Recognition of ClpS by a helical minibinder

The target is ClpS, the adapter protein of the ATP-dependent Clp protease, from Helicobacter cetorum. Its site is a largely hydrophobic helical surface, bordered by loops, strand residues and scattered charges.

Target sequence: MLNKTQRMPMHLKQVCEFLESLIPILENPREVAPMHKIPTPTMSQVVMLNDSTTTMDFVVSVLREFFDKPLEEAQNIMLSVHHDGEGVCGIYPYDIAVYKAECVKEKARALNFPLKLVVEEIK

Starting binder, 79 residues: GMSREERIKKLEAKIDYYFPYYLEKLEEFYVVLEEVRKAIQKEDWKEFEKVKKEAYKLMKEIKFLAKIMLFLFDLIKKQ

A model of the two together, with the target as the first chain:
Amino acid sequence: MLNKTQRMPMHLKQVCEFLESLIPILENPREVAPMHKIPTPTMSQVVMLNDSTTTMDFVVSVLREFFDKPLEEAQNIMLSVHHDGEGVCGIYPYDIAVYKAECVKEKARALNFPLKLVVEEIK
Amino acid sequence: GMSREERIKKLEAKIDYYFPYYLEKLEEFYVVLEEVRKAIQKEDWKEFEKVKKEAYKLMKEIKFLAKIMLFLFDLIKKQ
């Protein structure tokens, strides 16, 4: 598994290359027909899994801090984790989804919580 | 002087400072990029010019933050 110091530079370079690839399209939009082919990054969802140790308050706090969920939505997601065994935290480009999941896992481990998050590609 | 480990930690802290702003701009850019796609599909060239300006502004900001962080990663490798 790549860590932040390996994955982040690759992501940053790939994004810069992606942005450069858009310039011809933006400068000549009429010449690129059909324009339905503007590249879209592969999107992934972050799924939080239930466990018997991680507290509900911690789950709500990380959903608000790392996934920008308003309080009510964070609580609804937390209830899905508790009742359904899992909940979708958000949808992001793959490398951002992995980064957010890793940040949350680091915070959980600092408090001795075994919280698991999975990043799943959306097709 | 600072130890190697302390220099790396300070560089990592700088990357962590810039990353939330980079991510915010990248997320905004994907919203604007969808608006660009829609304007082109509708052949709404007035709207296209408006959203193109916003797209270029965000692209400049994203590239600036990305290059700063890439430079910091290069410094970490040289420690």
């Amino acid at each position: 598994m790549l860590n932040k110091t390996q994955r982040m530079p690759m992501h940053l370079k790939q994004v810069c290359e992606f942005l450069e690839s858009l310039i011809p399209i933006l400068e000549n939009p009429r010449e690129v027909a059909p324009m339905h082919k503007i590249p879209t990054p592969t999107m992934s969802q972050v799924v939080m899994l239930n466990d018997s140790t991680t507290t509900m308050d911690f789950v709500v706090s990380v959903l608000r801090e790392f996934f920008d969920k308003p309080l009510e939505e964070a609580q609804n997601i937390m209830l899905s984790v508790h009742h359904d065994g899992e909940g979708v935290c958000g949808i992001y480009p793959y490398d951002i989804a992995v980064y957010k999941a890793e940040c949350v896992k680091e915070k959980a481990r600092a408090l001795n919580f075994p919280l698991k998050l999975v990043v799943e590609e959306i097709k | 002087g600072m130890s190697r480990e302390e220099r790396i930690k300070k560089l990592e802290a700088k990357i962590d400072y810039y990353f939330p702003y980079y991510l915010e701009k990248l997320e905004e850019f994907y919203v604007v990029l969808e608006e660009v796609r829609k304007a082109i599909q509708k052949e709404d060239w007035k709207e296209f010019e408006k959203v193109k300006k916003e797209a270029y502004k965000l692209m400049k900001e994203i590239k600036f933050l990305a290059k700063i962080m890439l430079f910091l990663f290069d410094l970490i490798k040289k420690q």

Two binder helices lie across the site, covering target Met8, Leu12, Leu19, Leu22 and Leu26. The first also reaches target Pro93, Ile96 and Tyr99, while the second meets target Glu20 and Glu27. All structures and binding effects described here come from computation, and none has been measured in a laboratory. Each candidate is made from the running best, initially the starting binder, and compared with it.

Editing binder Leu26 to Met and Trp45 to Glu appears to have no appreciable effect on predicted binding. In the first helix, position 26 shifts its contact from target Ile96 to Val15. In the second, position 45 gives up packing against target Pro29 and Arg30 for a salt bridge with that arginine. The exchanges may roughly balance, and neither edit is kept.

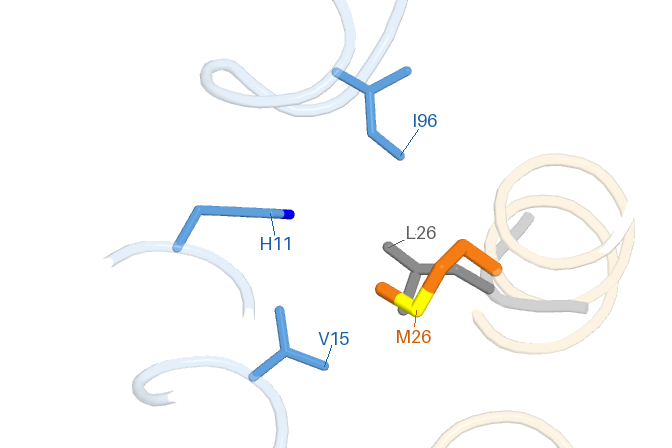
Binder Leu26 to Met near target His11, Val15 and Ile96, with the old side chain gray, the new one orange and target residues blue. Throughout, dashed lines are the polar contacts of just the one model drawn; the text follows the consensus of the predictions, so the two can differ.

Assuming the binder acquires Phe48 to Met and Tyr56 to Asn, the complex is expected to be about as stable as before. Methionine covers target Leu26 and Pro29 as the ring does. Asparagine loses the hydrogen bond to target Glu27 and scarcely reaches target Leu26, but binder Lys52 now rests on that leucine, perhaps compensating. The starting binder stays.

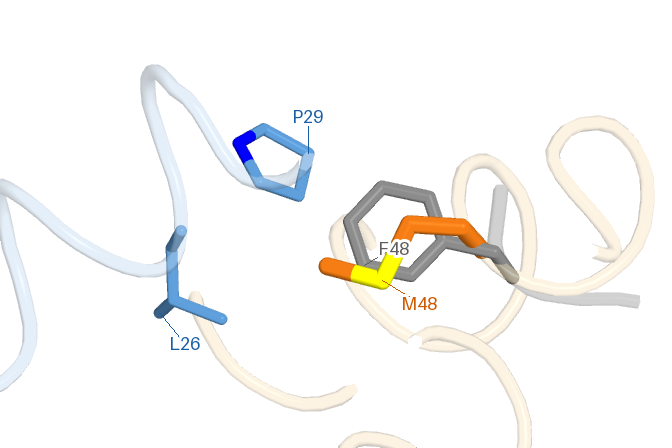
Binder Phe48 to Met beside target Leu26 and Pro29.

For the candidate with Ile40 to Phe and Lys63 to Tyr, predicted affinity stays roughly level. Binder Phe40 retains target Met35 but lets go of Pro29. Binder Tyr63 replaces the salt bridge to target Glu20 with a hydrogen bond and lies along target Cys16, Leu19 and Glu20. Broader packing may offset the lost charge pair. The edits are dropped.

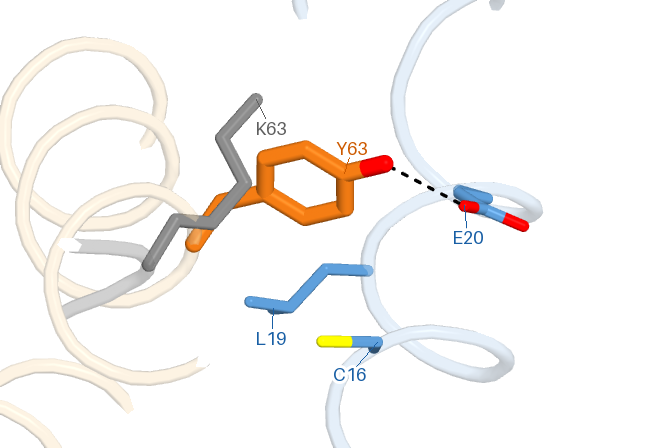
Binder Lys63 to Tyr with target Cys16, Leu19 and Glu20.

Per the model, editing binder Leu75 to Lys and Lys78 to Asn probably leaves affinity much as it is. Both positions lie near the end of the second helix and have no lasting contact with the target before or after, which plausibly explains the result. Neither edit is retained.

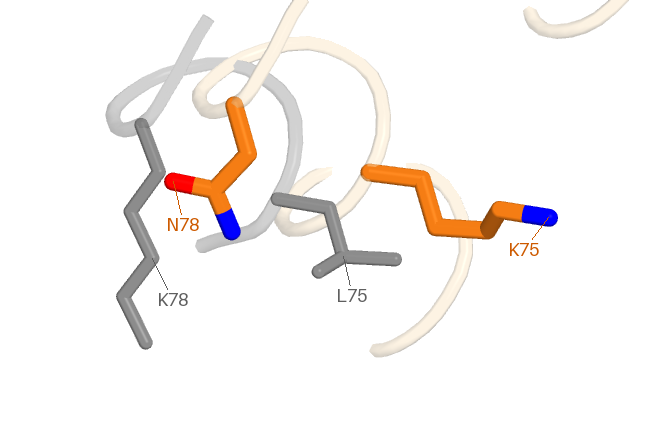
Binder Leu75 to Lys and Lys78 to Asn, with no target residue near enough to draw.

Editing binder Leu23 to Lys and Leu26 to Val appears to make little difference to computed binding. Both leucines originally lean on target Ile96. The shorter valine only grazes target Pro93 and Ile96, while the lysine pairs with target Asp68 but also lies against the positive target Lys100. Attraction and repulsion may cancel, and the running best is unchanged.

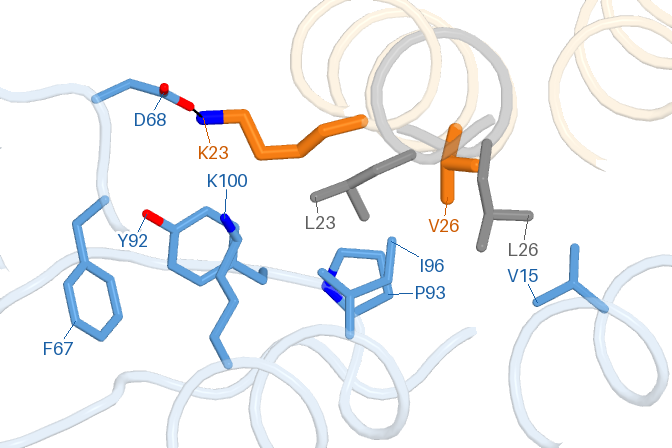
Binder Leu23 to Lys and Leu26 to Val among target Asp68, Pro93, Ile96 and Lys100.

Assuming the binder acquires Leu23 to Glu and Met69 to Leu, the complex is predicted to be more stable. Binder Glu23 keeps the contact with target Ile96, adds target Tyr92 and forms a salt bridge with target Lys100. Position 69 touches target Leu12 with either side chain. The new charge pair is a plausible cause, although the edits are not tested apart. Binder Phe19 also gains target Ile96, and binder Phe73 gains target Tyr99. This candidate becomes the running best.

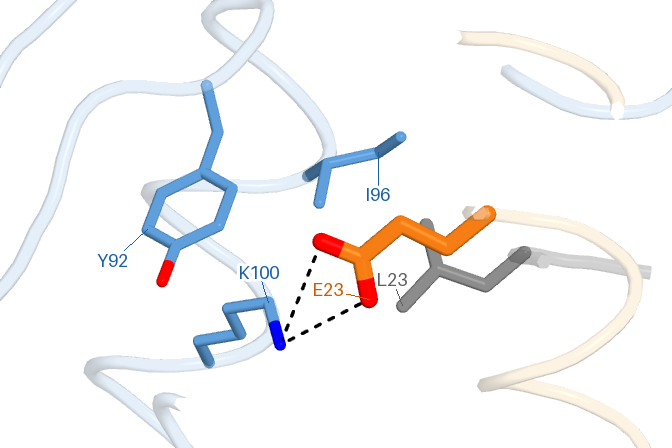
Binder Leu23 to Glu beside target Tyr92, Ile96 and Lys100.

For the candidate with Tyr56 to Met and Lys63 to Tyr, predicted affinity falls. Binder Met56 loses the hydrogen bond to target Glu27 and most of the contact with target Leu26, and binder Lys52 no longer pairs with that glutamate. Binder Tyr63 again trades the salt bridge with target Glu20 for packing and a hydrogen bond. Since each position tolerates an edit in earlier candidates, the cost may come from loosening the hold on both glutamates together. The pair is discarded.

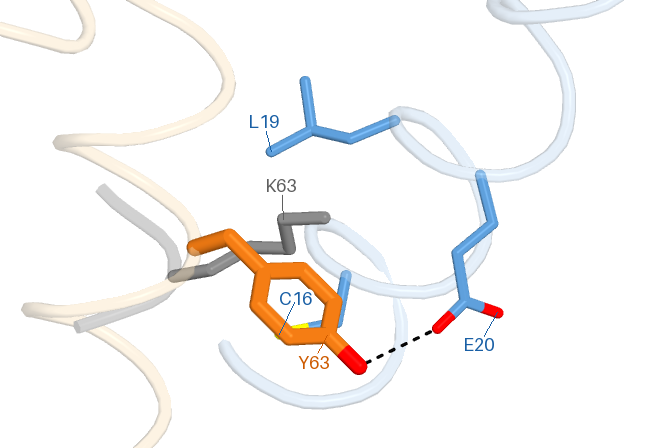
Binder Lys63 to Tyr alongside target Cys16, Leu19 and Glu20.

Per the model, editing binder Glu27 to Met and Ile62 to Val probably boosts affinity. The glutamate has no regular partner, whereas methionine settles against target Pro93, whose nonpolar ring suits an uncharged neighbour. The smaller valine still reaches target Leu19, and binder Met59 regains a contact with target Leu26. Added hydrophobic packing may account for the gain, though neither edit is isolated. Both are carried forward.

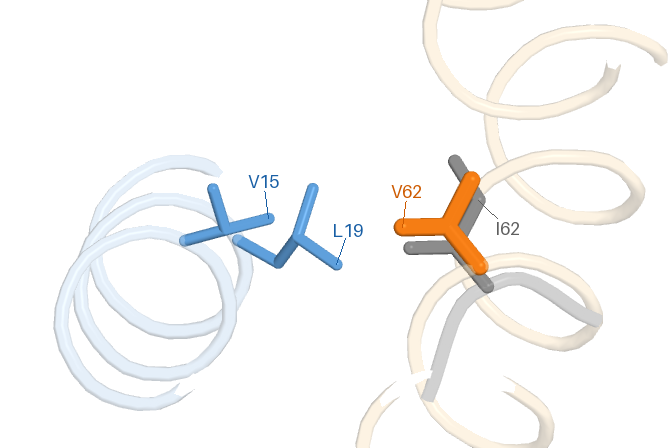
Binder Ile62 to Val near target Val15 and Leu19.

Editing binder Ile15 to Val and Ala55 to Leu appears to leave modelled binding about the same. Position 15 only brushes target Tyr99 in either form. The new leucine reaches target Leu26, but binder Phe48, Tyr56 and Met59 already surround that residue, so there may be little left to bury. Neither edit is kept.

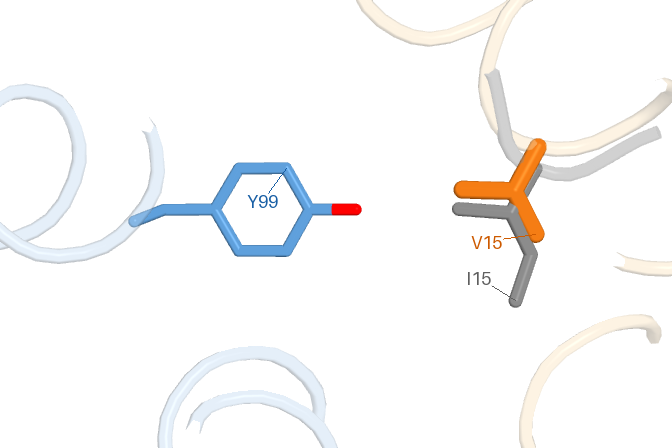
Binder Ile15 to Val near target Tyr99.

Assuming the binder acquires Arg37 to Ser and Val51 to Lys, the complex is expected to remain about as stable. The arginine's hydrogen bonds to the backbone of target Met35 and Ile38 give way to simple contact between serine and that isoleucine. Position 51 stays clear of the target. These bonds to a loop seem dispensable, perhaps because water can replace them. The running best stands.

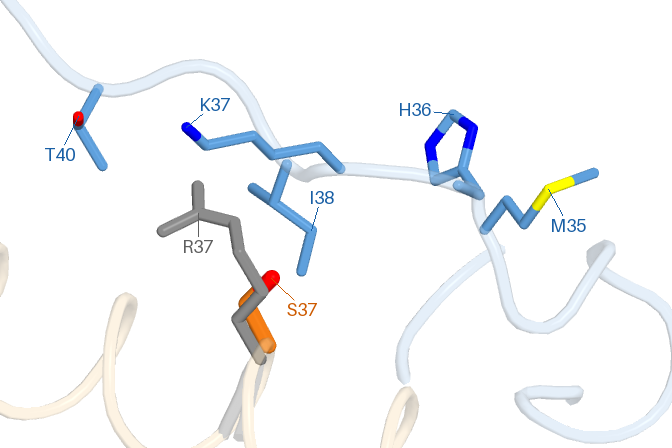
Binder Arg37 to Ser beside target Met35, Ile38 and Thr40.

For the candidate with Phe19 to Leu and Ala66 to Leu, predicted affinity falls sharply. Binder Phe19 spans target Met8, Ile96 and Tyr99, and leucine retains only the tyrosine. Binder Leu66 extends beyond target Leu12 to Val15 and Cys16, without rescuing the design. Either the lost ring or the added bulk in a snug position could be responsible. Both edits are rejected.

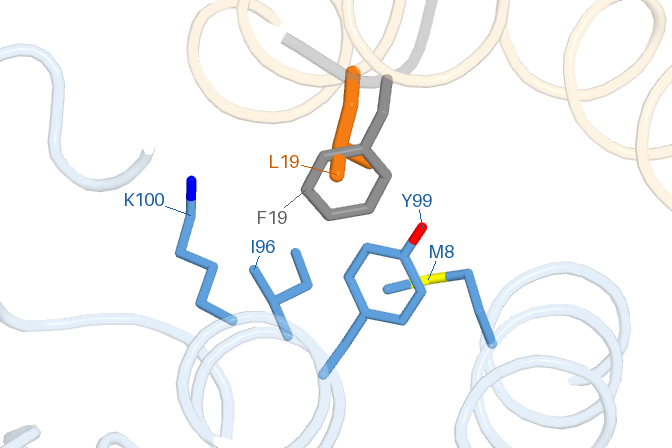
Binder Phe19 to Leu among target Met8, Ile96, Tyr99 and Lys100.

Per the model, editing binder Tyr22 to His and Phe29 to Lys probably lowers affinity greatly. Histidine keeps target Leu12 but loses the tyrosine's packing and hydrogen bond with target His11. Binder Lys29 gives up target Leu22 and lies against target Phe18 and Leu19, forming a salt bridge with target Asp95. That pairing may not repay the cost of drawing a charge out of water into hydrophobic surroundings, though either edit could dominate. Neither is retained.

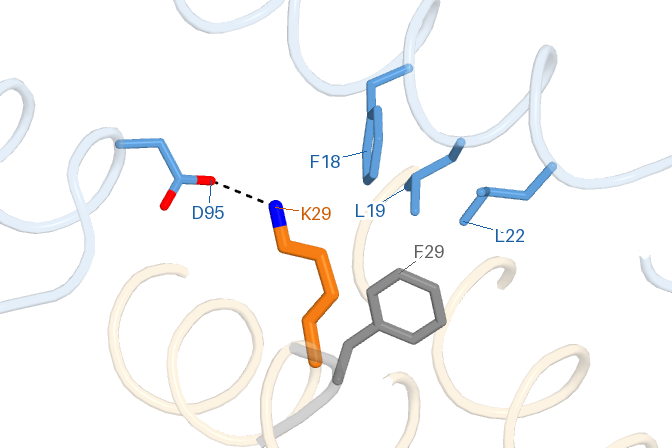
Binder Phe29 to Lys with target Phe18, Leu19, Leu22 and Asp95.

Editing binder Tyr56 to Leu and Val62 to Ile appears to have little effect on predicted binding. Leucine maintains packing with target Leu26, while target Glu27 loses both its hydrogen bond and its salt bridge to the binder, suggesting that these are not essential. Binder Ile62 meets target Leu19 just as valine does. This tolerated reversal hints that binder Met27 underlies the earlier gain, although the accompanying edit leaves some doubt. The running best is unchanged.

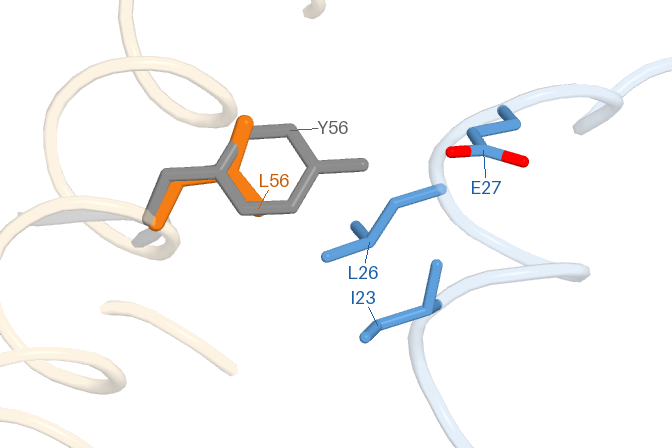
Binder Tyr56 to Leu beside target Ile23, Leu26 and Glu27.

Assuming the binder acquires Tyr30 to Ser and Phe73 to Leu, the complex is predicted to be far less stable. Serine still touches target Pro41 but no longer reaches Pro93. Leucine holds target Thr5, Met8 and Pro9 but loses Leu12 and Tyr99. Each original ring joins parts of the target that are distant in sequence, a reach the smaller side chains seem to lack. Their separate costs are unknown, and both edits are dropped.

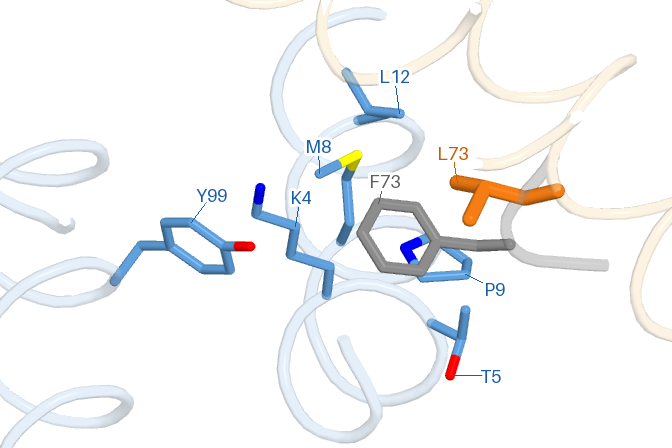
Binder Phe73 to Leu among target Thr5, Met8, Pro9, Leu12 and Tyr99.

For the candidate with Phe19 to Gly and Arg37 to Glu, computed affinity falls. Glycine loses target Ile96 and Tyr99 and hardly meets Met8, while binder Glu37 lies against target Lys37 and Ile38 and bonds to the latter's backbone. The missing ring is a likely cause. Yet the decline is smaller than with leucine at binder position 19, suggesting that Ala66 to Leu contributes to that earlier loss. The candidate is set aside.

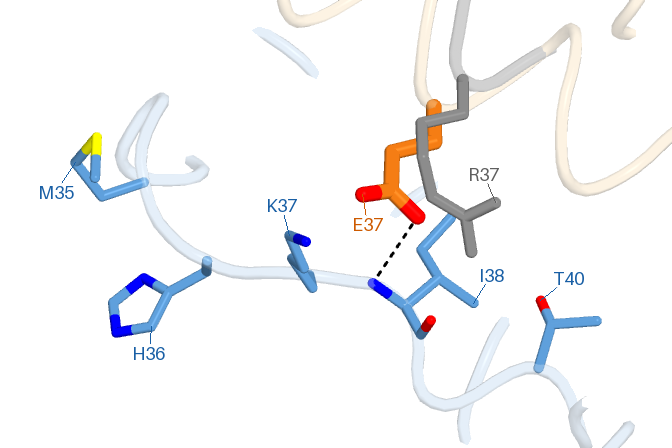
Binder Arg37 to Glu near target Met35, Lys37 and Ile38.

Per the model, editing binder Tyr22 to Ile and Glu23 to Lys probably lowers affinity by a wide margin. Isoleucine loses target His11 and only skims Leu12. Lysine finds no stable partner, forfeiting the packing with target Tyr92 and Ile96 and the salt bridge with target Lys100. Lysine is tolerated here in an earlier candidate, so lost interactions at these neighbouring positions explain the result more plausibly than repulsion alone. Neither edit is kept.

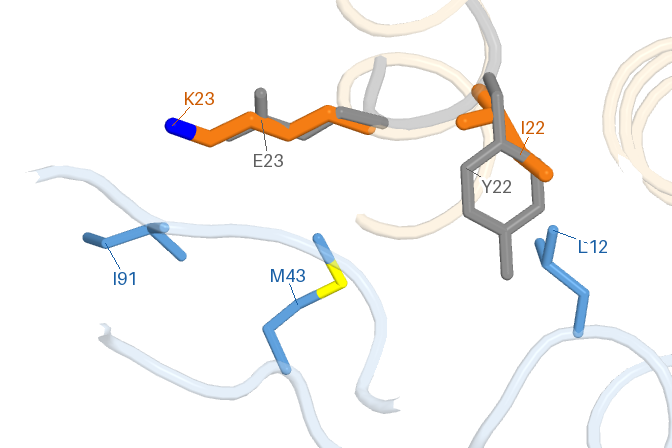
Binder Glu23 to Lys and Tyr22 to Ile, with the old binder laid onto the new pose, near target Leu12, Met43 and Ile91.

The best design overall carries Leu23 to Glu, Glu27 to Met, Ile62 to Val and Met69 to Leu. It is predicted to bind far better than the starting binder, and its interface is modelled with confidence.

Final sequence: GMSREERIKKLEAKIDYYFPYYEEKLMEFYVVLEEVRKAIQKEDWKEFEKVKKEAYKLMKEVKFLAKILLFLFDLIKKQ

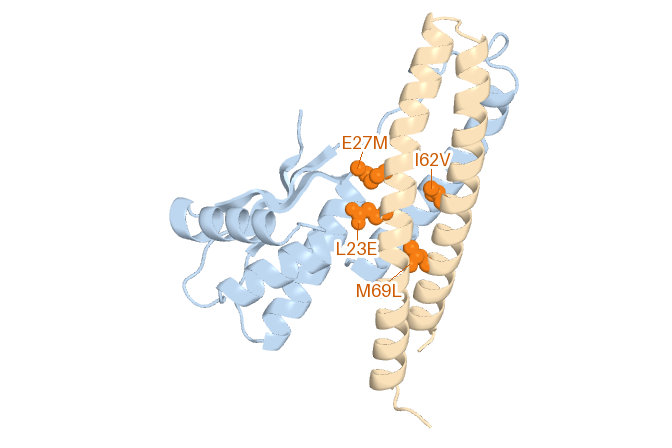
The whole final complex, with the target pale blue, the binder pale orange and the side chains that differ from the start as orange spheres.

The predictions favor a binder with broad aromatic side chains: Phe19 across target Met8, Ile96 and Tyr99; Tyr22 at target His11; Phe29 on target Leu19 and Leu22; Tyr30 between target Pro41 and Pro93; and Phe73 over target Met8, Leu12 and Tyr99. They also favor an acidic residue at binder position 23, facing target Lys100, and a nonpolar one at 27, against target Pro93. Aliphatic side chains suit binder positions 62 and 69. All these preferences are inferred from paired edits.

The modelled interface is more forgiving at binder positions 37, 40, 45 and 48, and extra contacts alone do not ensure a gain. The changes to avoid are those that accompany predicted losses: shrinking the main aromatic side chains, placing a charge at binder position 29, reversing the charge at 23, giving up the pairings with target Glu20 and Glu27 together and, less certainly, enlarging binder Ala66.